The surface this binder covered was a patch of helix on a membrane-anchored ubiquitin-fold protein from Streptophytina, together with the loop following that helix and the strands beside it. The binder was a nanobody. Every structure and outcome we will look at was computed, and none was measured.

Here is the target: MASEDLIQVKFRLADGSDIGPSKYSPTTTVGSLKEMMLSQWPQENGPKTINDLKLINAGKILENDKTLAESRSPVSEVPGGIITMLAVVRPPMPDKNNEKLQDGSPKQTSCPCMIL

And here is the starting nanobody: QVKLEESGGGSVQAGGSLRLSCAASGHTFNILSMGWFRQVPGKEREGVARIVTINGITWYADSVRDRFTISQDNAKNTVYLQMNSLKLEDTAIYYCTLKRRSPSDSSVIEEVWGQGTQVTVSS

Predicted complex (target, then binder):
Amino acid sequence: MASEDLIQVKFRLADGSDIGPSKYSPTTTVGSLKEMMLSQWPQENGPKTINDLKLINAGKILENDKTLAESRSPVSEVPGGIITMLAVVRPPMPDKNNEKLQDGSPKQTSCPCMIL
Amino acid sequence: QVKLEESGGGSVQAGGSLRLSCAASGHTFNILSMGWFRQVPGKEREGVARIVTINGITWYADSVRDRFTISQDNAKNTVYLQMNSLKLEDTAIYYCTLKRRSPSDSSVIEEVWGQGTQVTVSS
């Protein structure tokens, strides 16, 4: 595609540092964005799978199978600007065995985050 | 197994330059990126620079931007860190790292570390 069709995206990490900005096709999926971030993560102990990483745009958690175009927020975007997404790494849970002791995680995958 | 061999460390006066090299050998399949971390004794390691193997996209820590340059040699699984205008605060152990897809599970990224090379900047 021509470069004027591309979307500039920057990813803000928890410590305030950024990855990018870089240009992406509007058809790029959120899962693909996560894969690229895994490969270039600048900090020690970065995410190892796409499930370890959450991307947030305009207050909404993005879904892996959605495209960048589907994940945009026209209300929060500036003309010709860079979209800034938050990149949140799931913190390591101290007790992965809580999953075995706790059922009732209807949305949760392998992380029983609530002992309470 | 993948091994990383760093070279090029040493002592230099402030304002000087050094060039670090890191070569990957062994099972070098599925390499996604290579880069450098540094550690001052008593502090956490910090990322310095990284290059994505397939497309050459680079990342730099703010503290080294415009002074350090990472580059790669396509044929040899080797990266270089050119360090110019060195400052006293650049004194650290510099570690080469490599990210790759796990041979046993391609959905998992693993990171391999070199043993480190000392860089000392003196006034």

Residues were numbered sequentially along each chain, without an antibody numbering scheme. On the target, the helix presented E35, L38, S39 and Q40, the loop ran from W41 to E44, and the neighboring strands offered S17, D18, I19 and S22. The nanobody met this surface with all three CDR loops and part of its framework. At each step we will compare a variant with the template, meaning the best design up to that point.

## Step 1: R101E

We began in CDR3 with R101E, and the predicted effect was strongly negative. The binder's R101 had formed a salt bridge with the target's E35, and without it no reliable binding arrangement emerged. Glutamate put like charges where opposite ones had been, so repulsion was a plausible cause. The template stayed as it was.

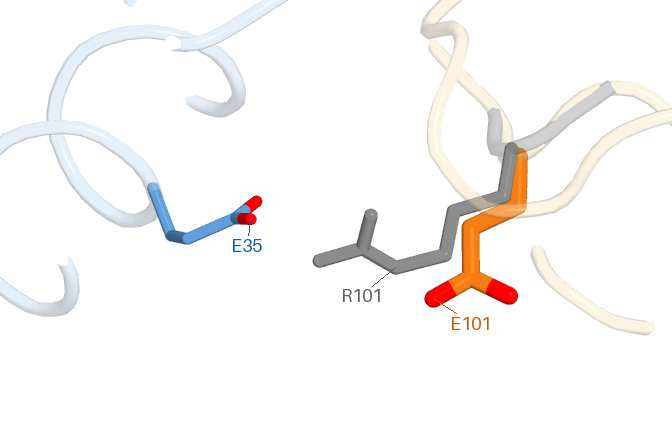
R101E near the target's E35, with the old side chain in gray, the new one in orange and target residues in blue. The close-ups each come from a single predicted structure, whose polar contacts are dashed; a bond that most other predictions lack is treated as absent in the text.

## Step 2: K99L and R101E

Combining K99L with R101E was predicted to diminish binding severely. The binder's K99, also in CDR3, had rested against the target's S39 and W41, and leucine offered a shorter, branched chain with no charge. The variant could not be placed with confidence and was dropped. Since R101E had done as much alone, we learned little about leucine.

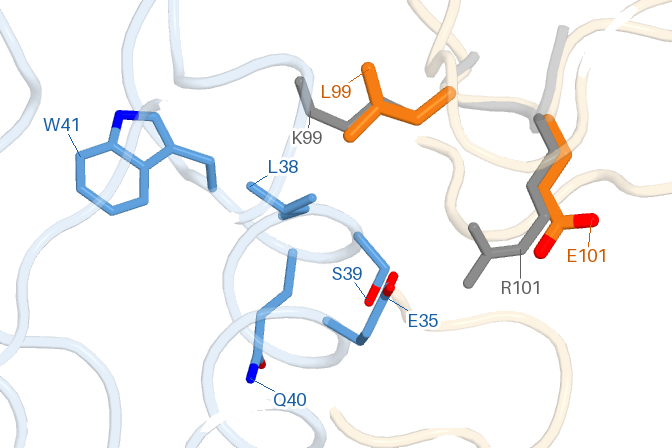
K99L and R101E with the target's E35 and L38 through W41.

## Step 3: L32F and S107A

L32F in CDR1, together with S107A in CDR3, gave a large predicted loss. The binder's L32 had leaned on the target's S39, while its S107 only grazed the target's K48 and T49. A phenyl ring may have been too bulky against the helix, but with two edits and no trustworthy model, that remained a guess. Neither edit was kept.

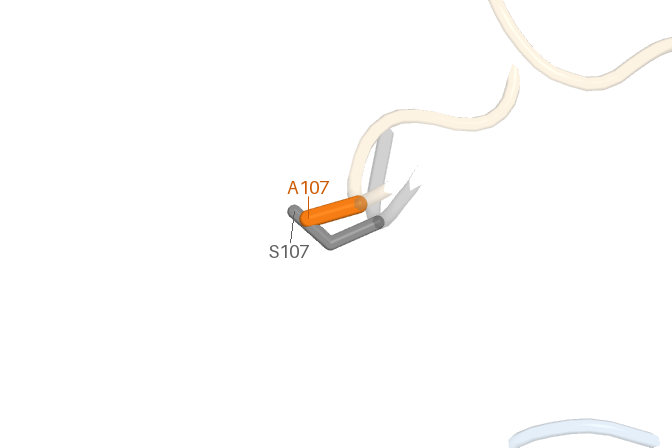
A close-up of the binder's S107A.

## Step 4: V52N and I57T

With V52N and I57T in CDR2, the nanobody was predicted to bind more tightly. Both original side chains had only brushed the target's Q40. Now N52 settled against it, while T57 remained at the margin. Polar groups may have suited a glutamine neighbor better than pure hydrocarbon did, although we could not divide the credit between the edits. This variant became the template.

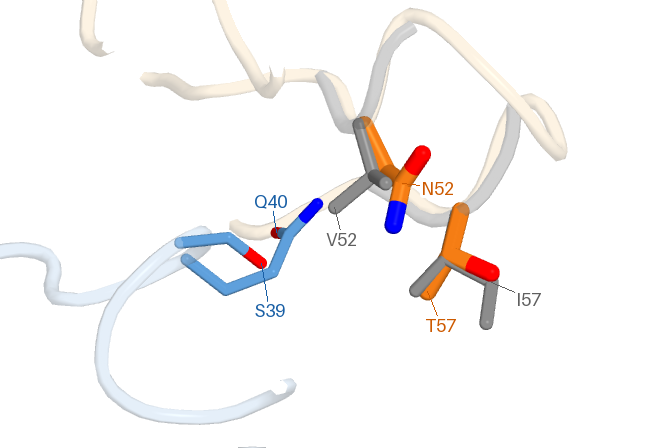
V52N and I57T beside the target's S39 and Q40.

## Step 5: W59Y and I109D

The pairing of W59Y and I109D was predicted to be very damaging. In CDR2, W59 had lain against the target's P42. In CDR3, I109 had touched the target's L38 and K48 and shared a backbone hydrogen bond with K48. The edits shrank a ring and put a charge beside a leucine, and either could have left the complex as uncertain as it became. We kept the template.

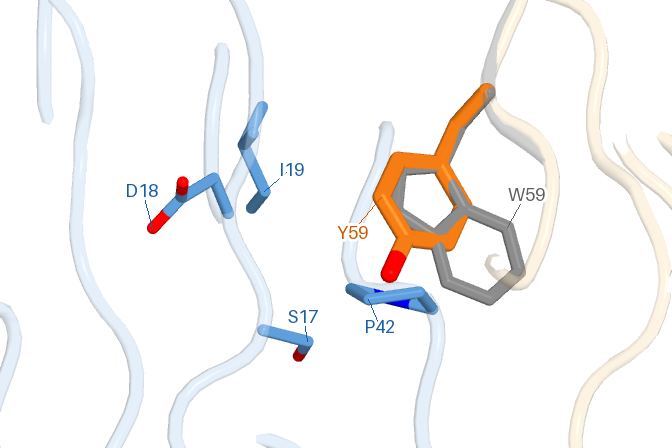
W59Y among the target's S17, D18, I19 and P42.

## Step 6: I51S and W59Y

I51S with W59Y, both in CDR2, was predicted to bind more weakly. Tyrosine still reached the target's P42, but serine gave up the faint contact that I51 had made with the target's Q40. The nanobody shifted, and its K99 came away from the target's W41. This loss was milder than the previous one, hinting that I109D had contributed there, though neither pair isolated W59Y. The template was unchanged.

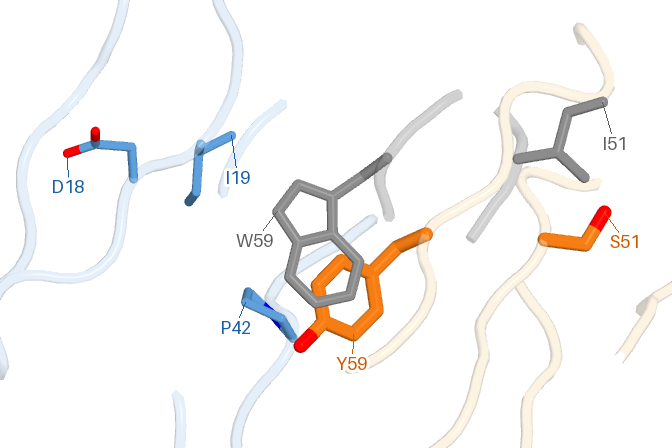
W59Y and I51S with the target's D18, I19 and P42.

## Step 7: K99I and V108E

For K99I and V108E in CDR3, the predicted effect was sharply negative. Isoleucine replaced the flexible lysine beside the target's S39 and W41, and glutamate replaced a valine that had touched the target's T49. The pair also made the loop more acidic, perhaps a poor match for a site bearing E35 and E44. No dependable structure was available to check that idea, and both edits were discarded.

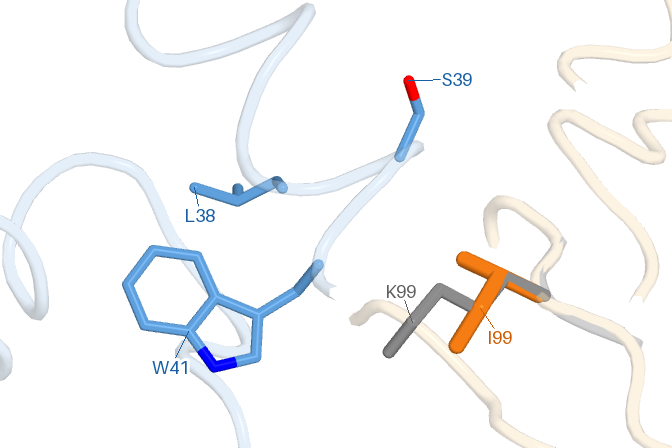
K99I near the target's L38, S39 and W41.

## Step 8: L32R and S33Q

In CDR1, L32R and S33Q brought a heavy predicted loss. Both binder positions had met the target's S39, L32 by packing and S33 through a hydrogen bond to its backbone. Longer side chains may have had no room so close to the helix. The nanobody found no convincing position, and the template stood.

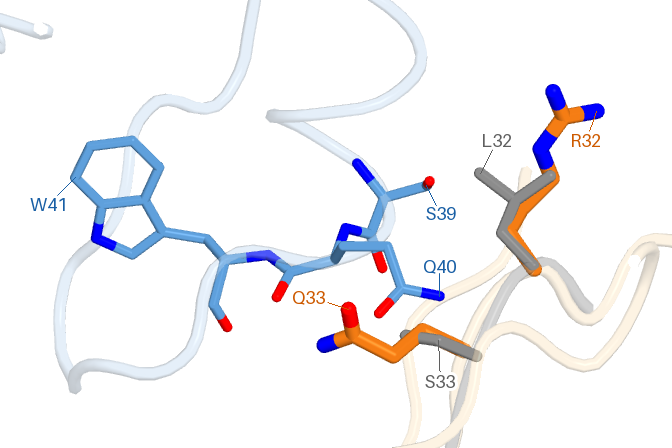
S33Q and L32R facing the target's S39, Q40 and W41.

## Step 9: S33T

S33T alone was predicted to diminish binding greatly. Threonine retained the hydroxyl with which serine could bond to the backbone of the target's S39, and added only a methyl group. Even so, the modelled interface became unreliable, and the edit was set aside. With the glutamine result, this suggested a tight space where even a small branch interfered.

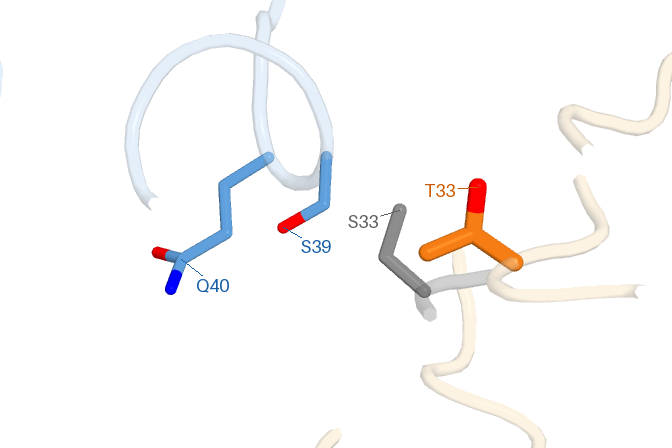
S33T beside the target's S39 and Q40.

## Step 10: L32T and I109Y

L32T and I109Y were predicted to be tolerated, with essentially no net change. The binder's T32 stayed against the target's S39 and added a hydrogen bond to its backbone. Y109 preserved isoleucine's contacts with the target's L38 and K48, reached S39, and hydrogen-bonded to E35.

Elsewhere, the binder's S33 met the target's Q40, and N52 traded packing on Q40 for a hydrogen bond. The framework's R45 stopped packing against the target's E44. The added contacts brought no predicted advantage, so the template remained.

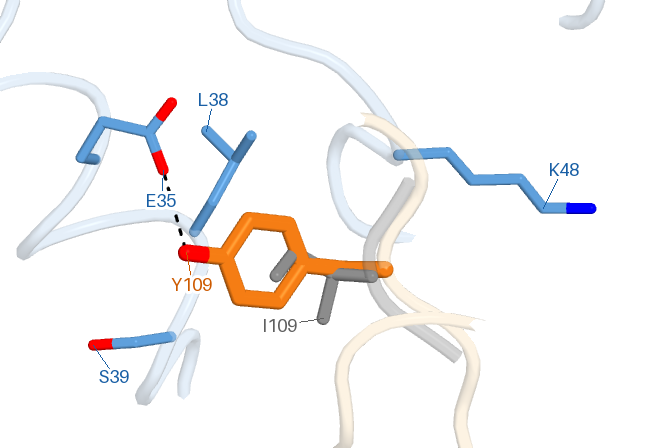
I109Y with the target's E35, L38, S39 and K48.

## Step 11: R101L and I109A

R101L with I109A was predicted to bind far more weakly. Leucine could not form a salt bridge with the target's E35, and alanine removed most of the side chain that had covered the target's L38 and K48. CDR3 thus probably lost two supports at once, and no credible complex resulted. The pair was not carried forward.

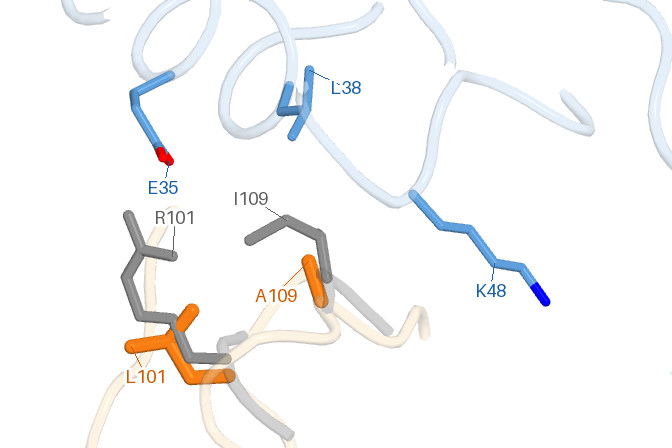
I109A and R101L near the target's E35, L38 and K48.

## Step 12: S107Y and I109L

The CDR3 edits S107Y and I109L were predicted to be highly damaging. A large ring replaced a serine at the fringe of the target's K48 and T49, while leucine changed the branching next to the target's L38. Crowding or an altered loop shape was possible, but the structure was too uncertain to tell. We stayed with the template.

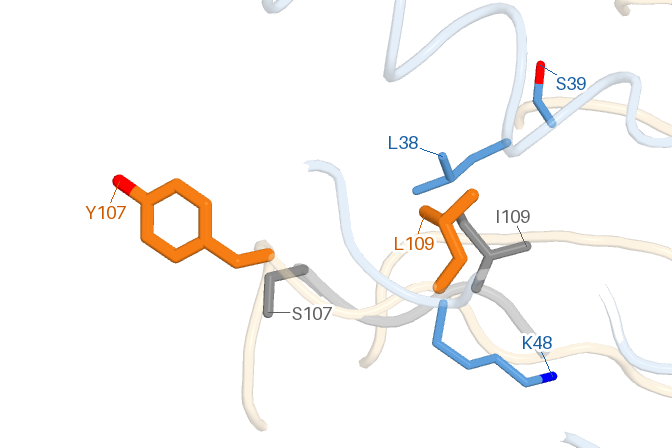
I109L and S107Y with the target's L38, S39 and K48.

## Step 13: L32S

L32S alone was predicted to boost binding. Where leucine had simply pressed against the target's S39, serine hydrogen-bonded to its backbone. The nanobody shifted: its S33 met the target's Q40, N52 hydrogen-bonded to Q40, and T57 reached the target's I19. In exchange, the binder's R45 lost its packing with E44, and K99 lost its packing with S39 and W41.

A small hydroxyl side chain apparently let CDR1 sit more favorably on the helix. That reading fitted the tolerated pair containing threonine and the predicted losses of pairs containing phenylalanine or arginine. This variant became the template.

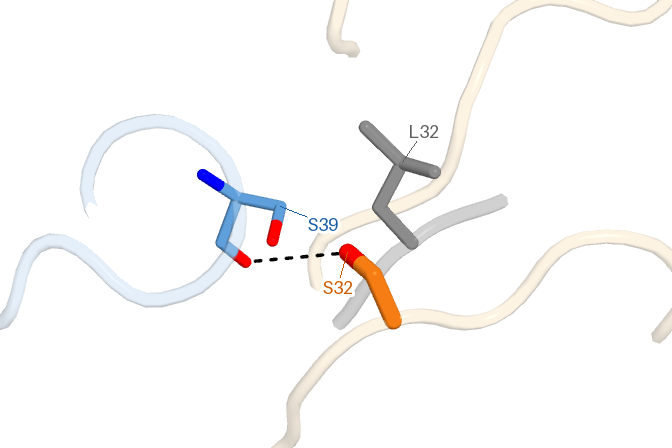
L32S at the target's S39.

## Step 14: K99P

The single edit K99P gave a large predicted loss. In the current template, the binder's K99 hydrogen-bonded to the backbone of the target's W41. Proline could not donate that bond, and it also restricted the CDR3 backbone. The nanobody adopted a different orientation, with P99 against the target's own S32. The edit was not kept.

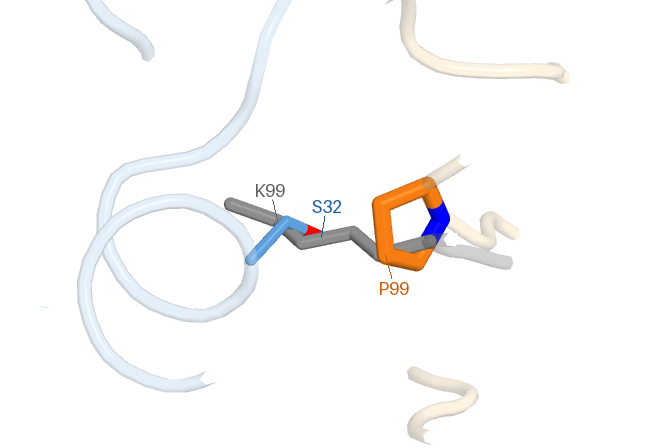
K99P and the target's S32.

## Step 15: N30G and I109Y

N30G in CDR1, combined with I109Y, was predicted to be advantageous. The binder's position 30 made no lasting target contact before or after, and tyrosine touched the target's L38 and S39 just as isoleucine had in this template. The differences appeared elsewhere. The binder's S32 nestled against S39, and T57 gained packing and a backbone hydrogen bond with the target's Q40, while K99 lost its bond to W41.

Glycine may have freed CDR1, or the ring may have covered the helix better, but the contacts at the edited positions did not explain the gain. Both edits entered the template.

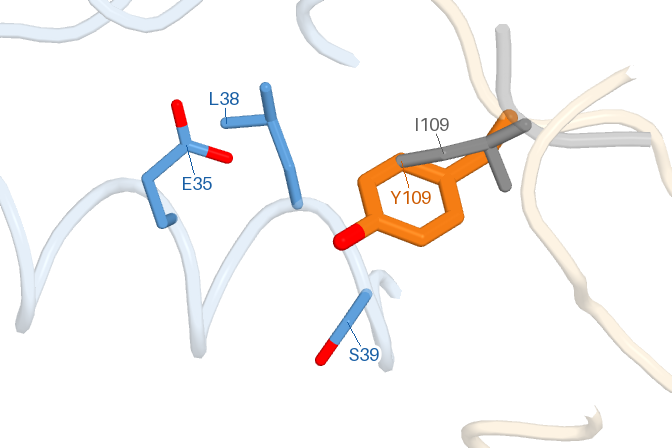
I109Y alongside the target's E35, L38 and S39.

## Step 16: R101G and S107G

For R101G and S107G, the predicted effect was negative. The binder's salt bridge to the target's E35 disappeared, and G107 only skimmed the target's L38 and K48, where serine had made no lasting contact. The binder's S32 also lost its packing against S39. The missing charge pair was a likely contributor, though two glycines may also have loosened CDR3. The template was retained.

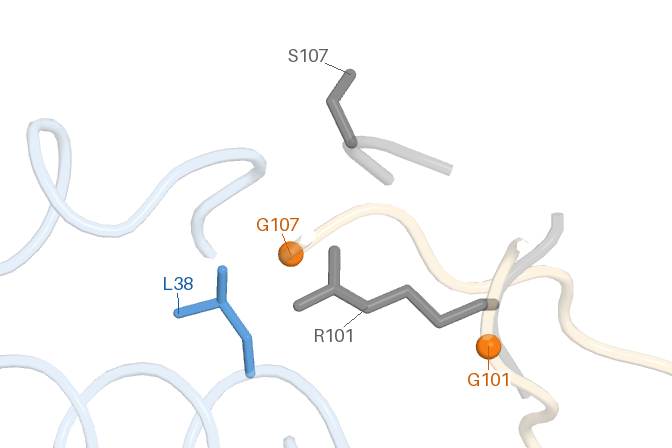
S107G and R101G with the target's L38.

## What the predictions favored

The best design overall came from step 15 and carried N30G, L32S, V52N, I57T and I109Y. It was predicted to bind far more tightly than the starting nanobody, with a confidently modelled interface.

Here is its sequence: QVKLEESGGGSVQAGGSLRLSCAASGHTFGISSMGWFRQVPGKEREGVARINTINGTTWYADSVRDRFTISQDNAKNTVYLQMNSLKLEDTAIYYCTLKRRSPSDSSVYEEVWGQGTQVTVSS

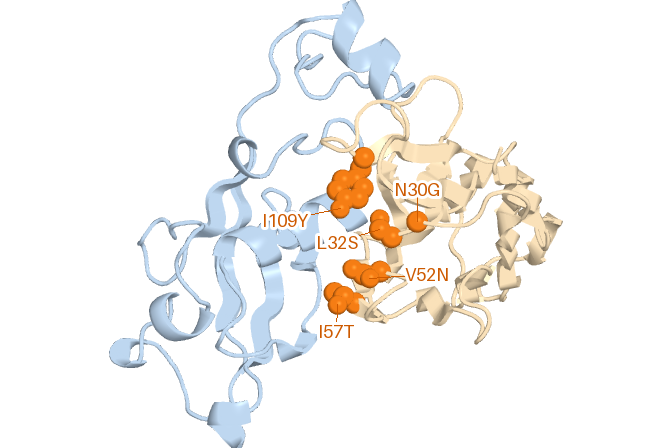
The final complex, with the target in pale blue, the binder in pale orange and side chains that differ from the start as orange spheres.

So what did this target want? At the center, the predictions favored small, polar side chains. The binder's serines at 32 and 33 both hydrogen-bonded to the backbone of the target's S39, while N52 and T57 engaged the target's Q40. T57 also bonded to the target's S22, and the backbone of the binder's T58 paired with that of the target's G20.

Around that center, the favored design used larger side chains. Its W59 covered the target's S17 through I19 and P42, R50 lay against Q40 and P42, and Y109 and K99 rested on the helix. Its R101 formed a salt bridge with the target's E35. The framework, left unedited, held the target's E44 through R45, F37 and W113.

The clearest things to avoid, each predicted to be damaging on its own, were an acid at binder position 101, proline at 99 and even one extra methyl at 33. Paired edits also cautioned, less directly, against bulk at 32, replacing W59 or K99, and small or acidic residues at 109. Above all, the predictions favored compact hydrogen-bonding groups against the helix, aromatic cover on either side, and a positive charge facing each of the two glutamates.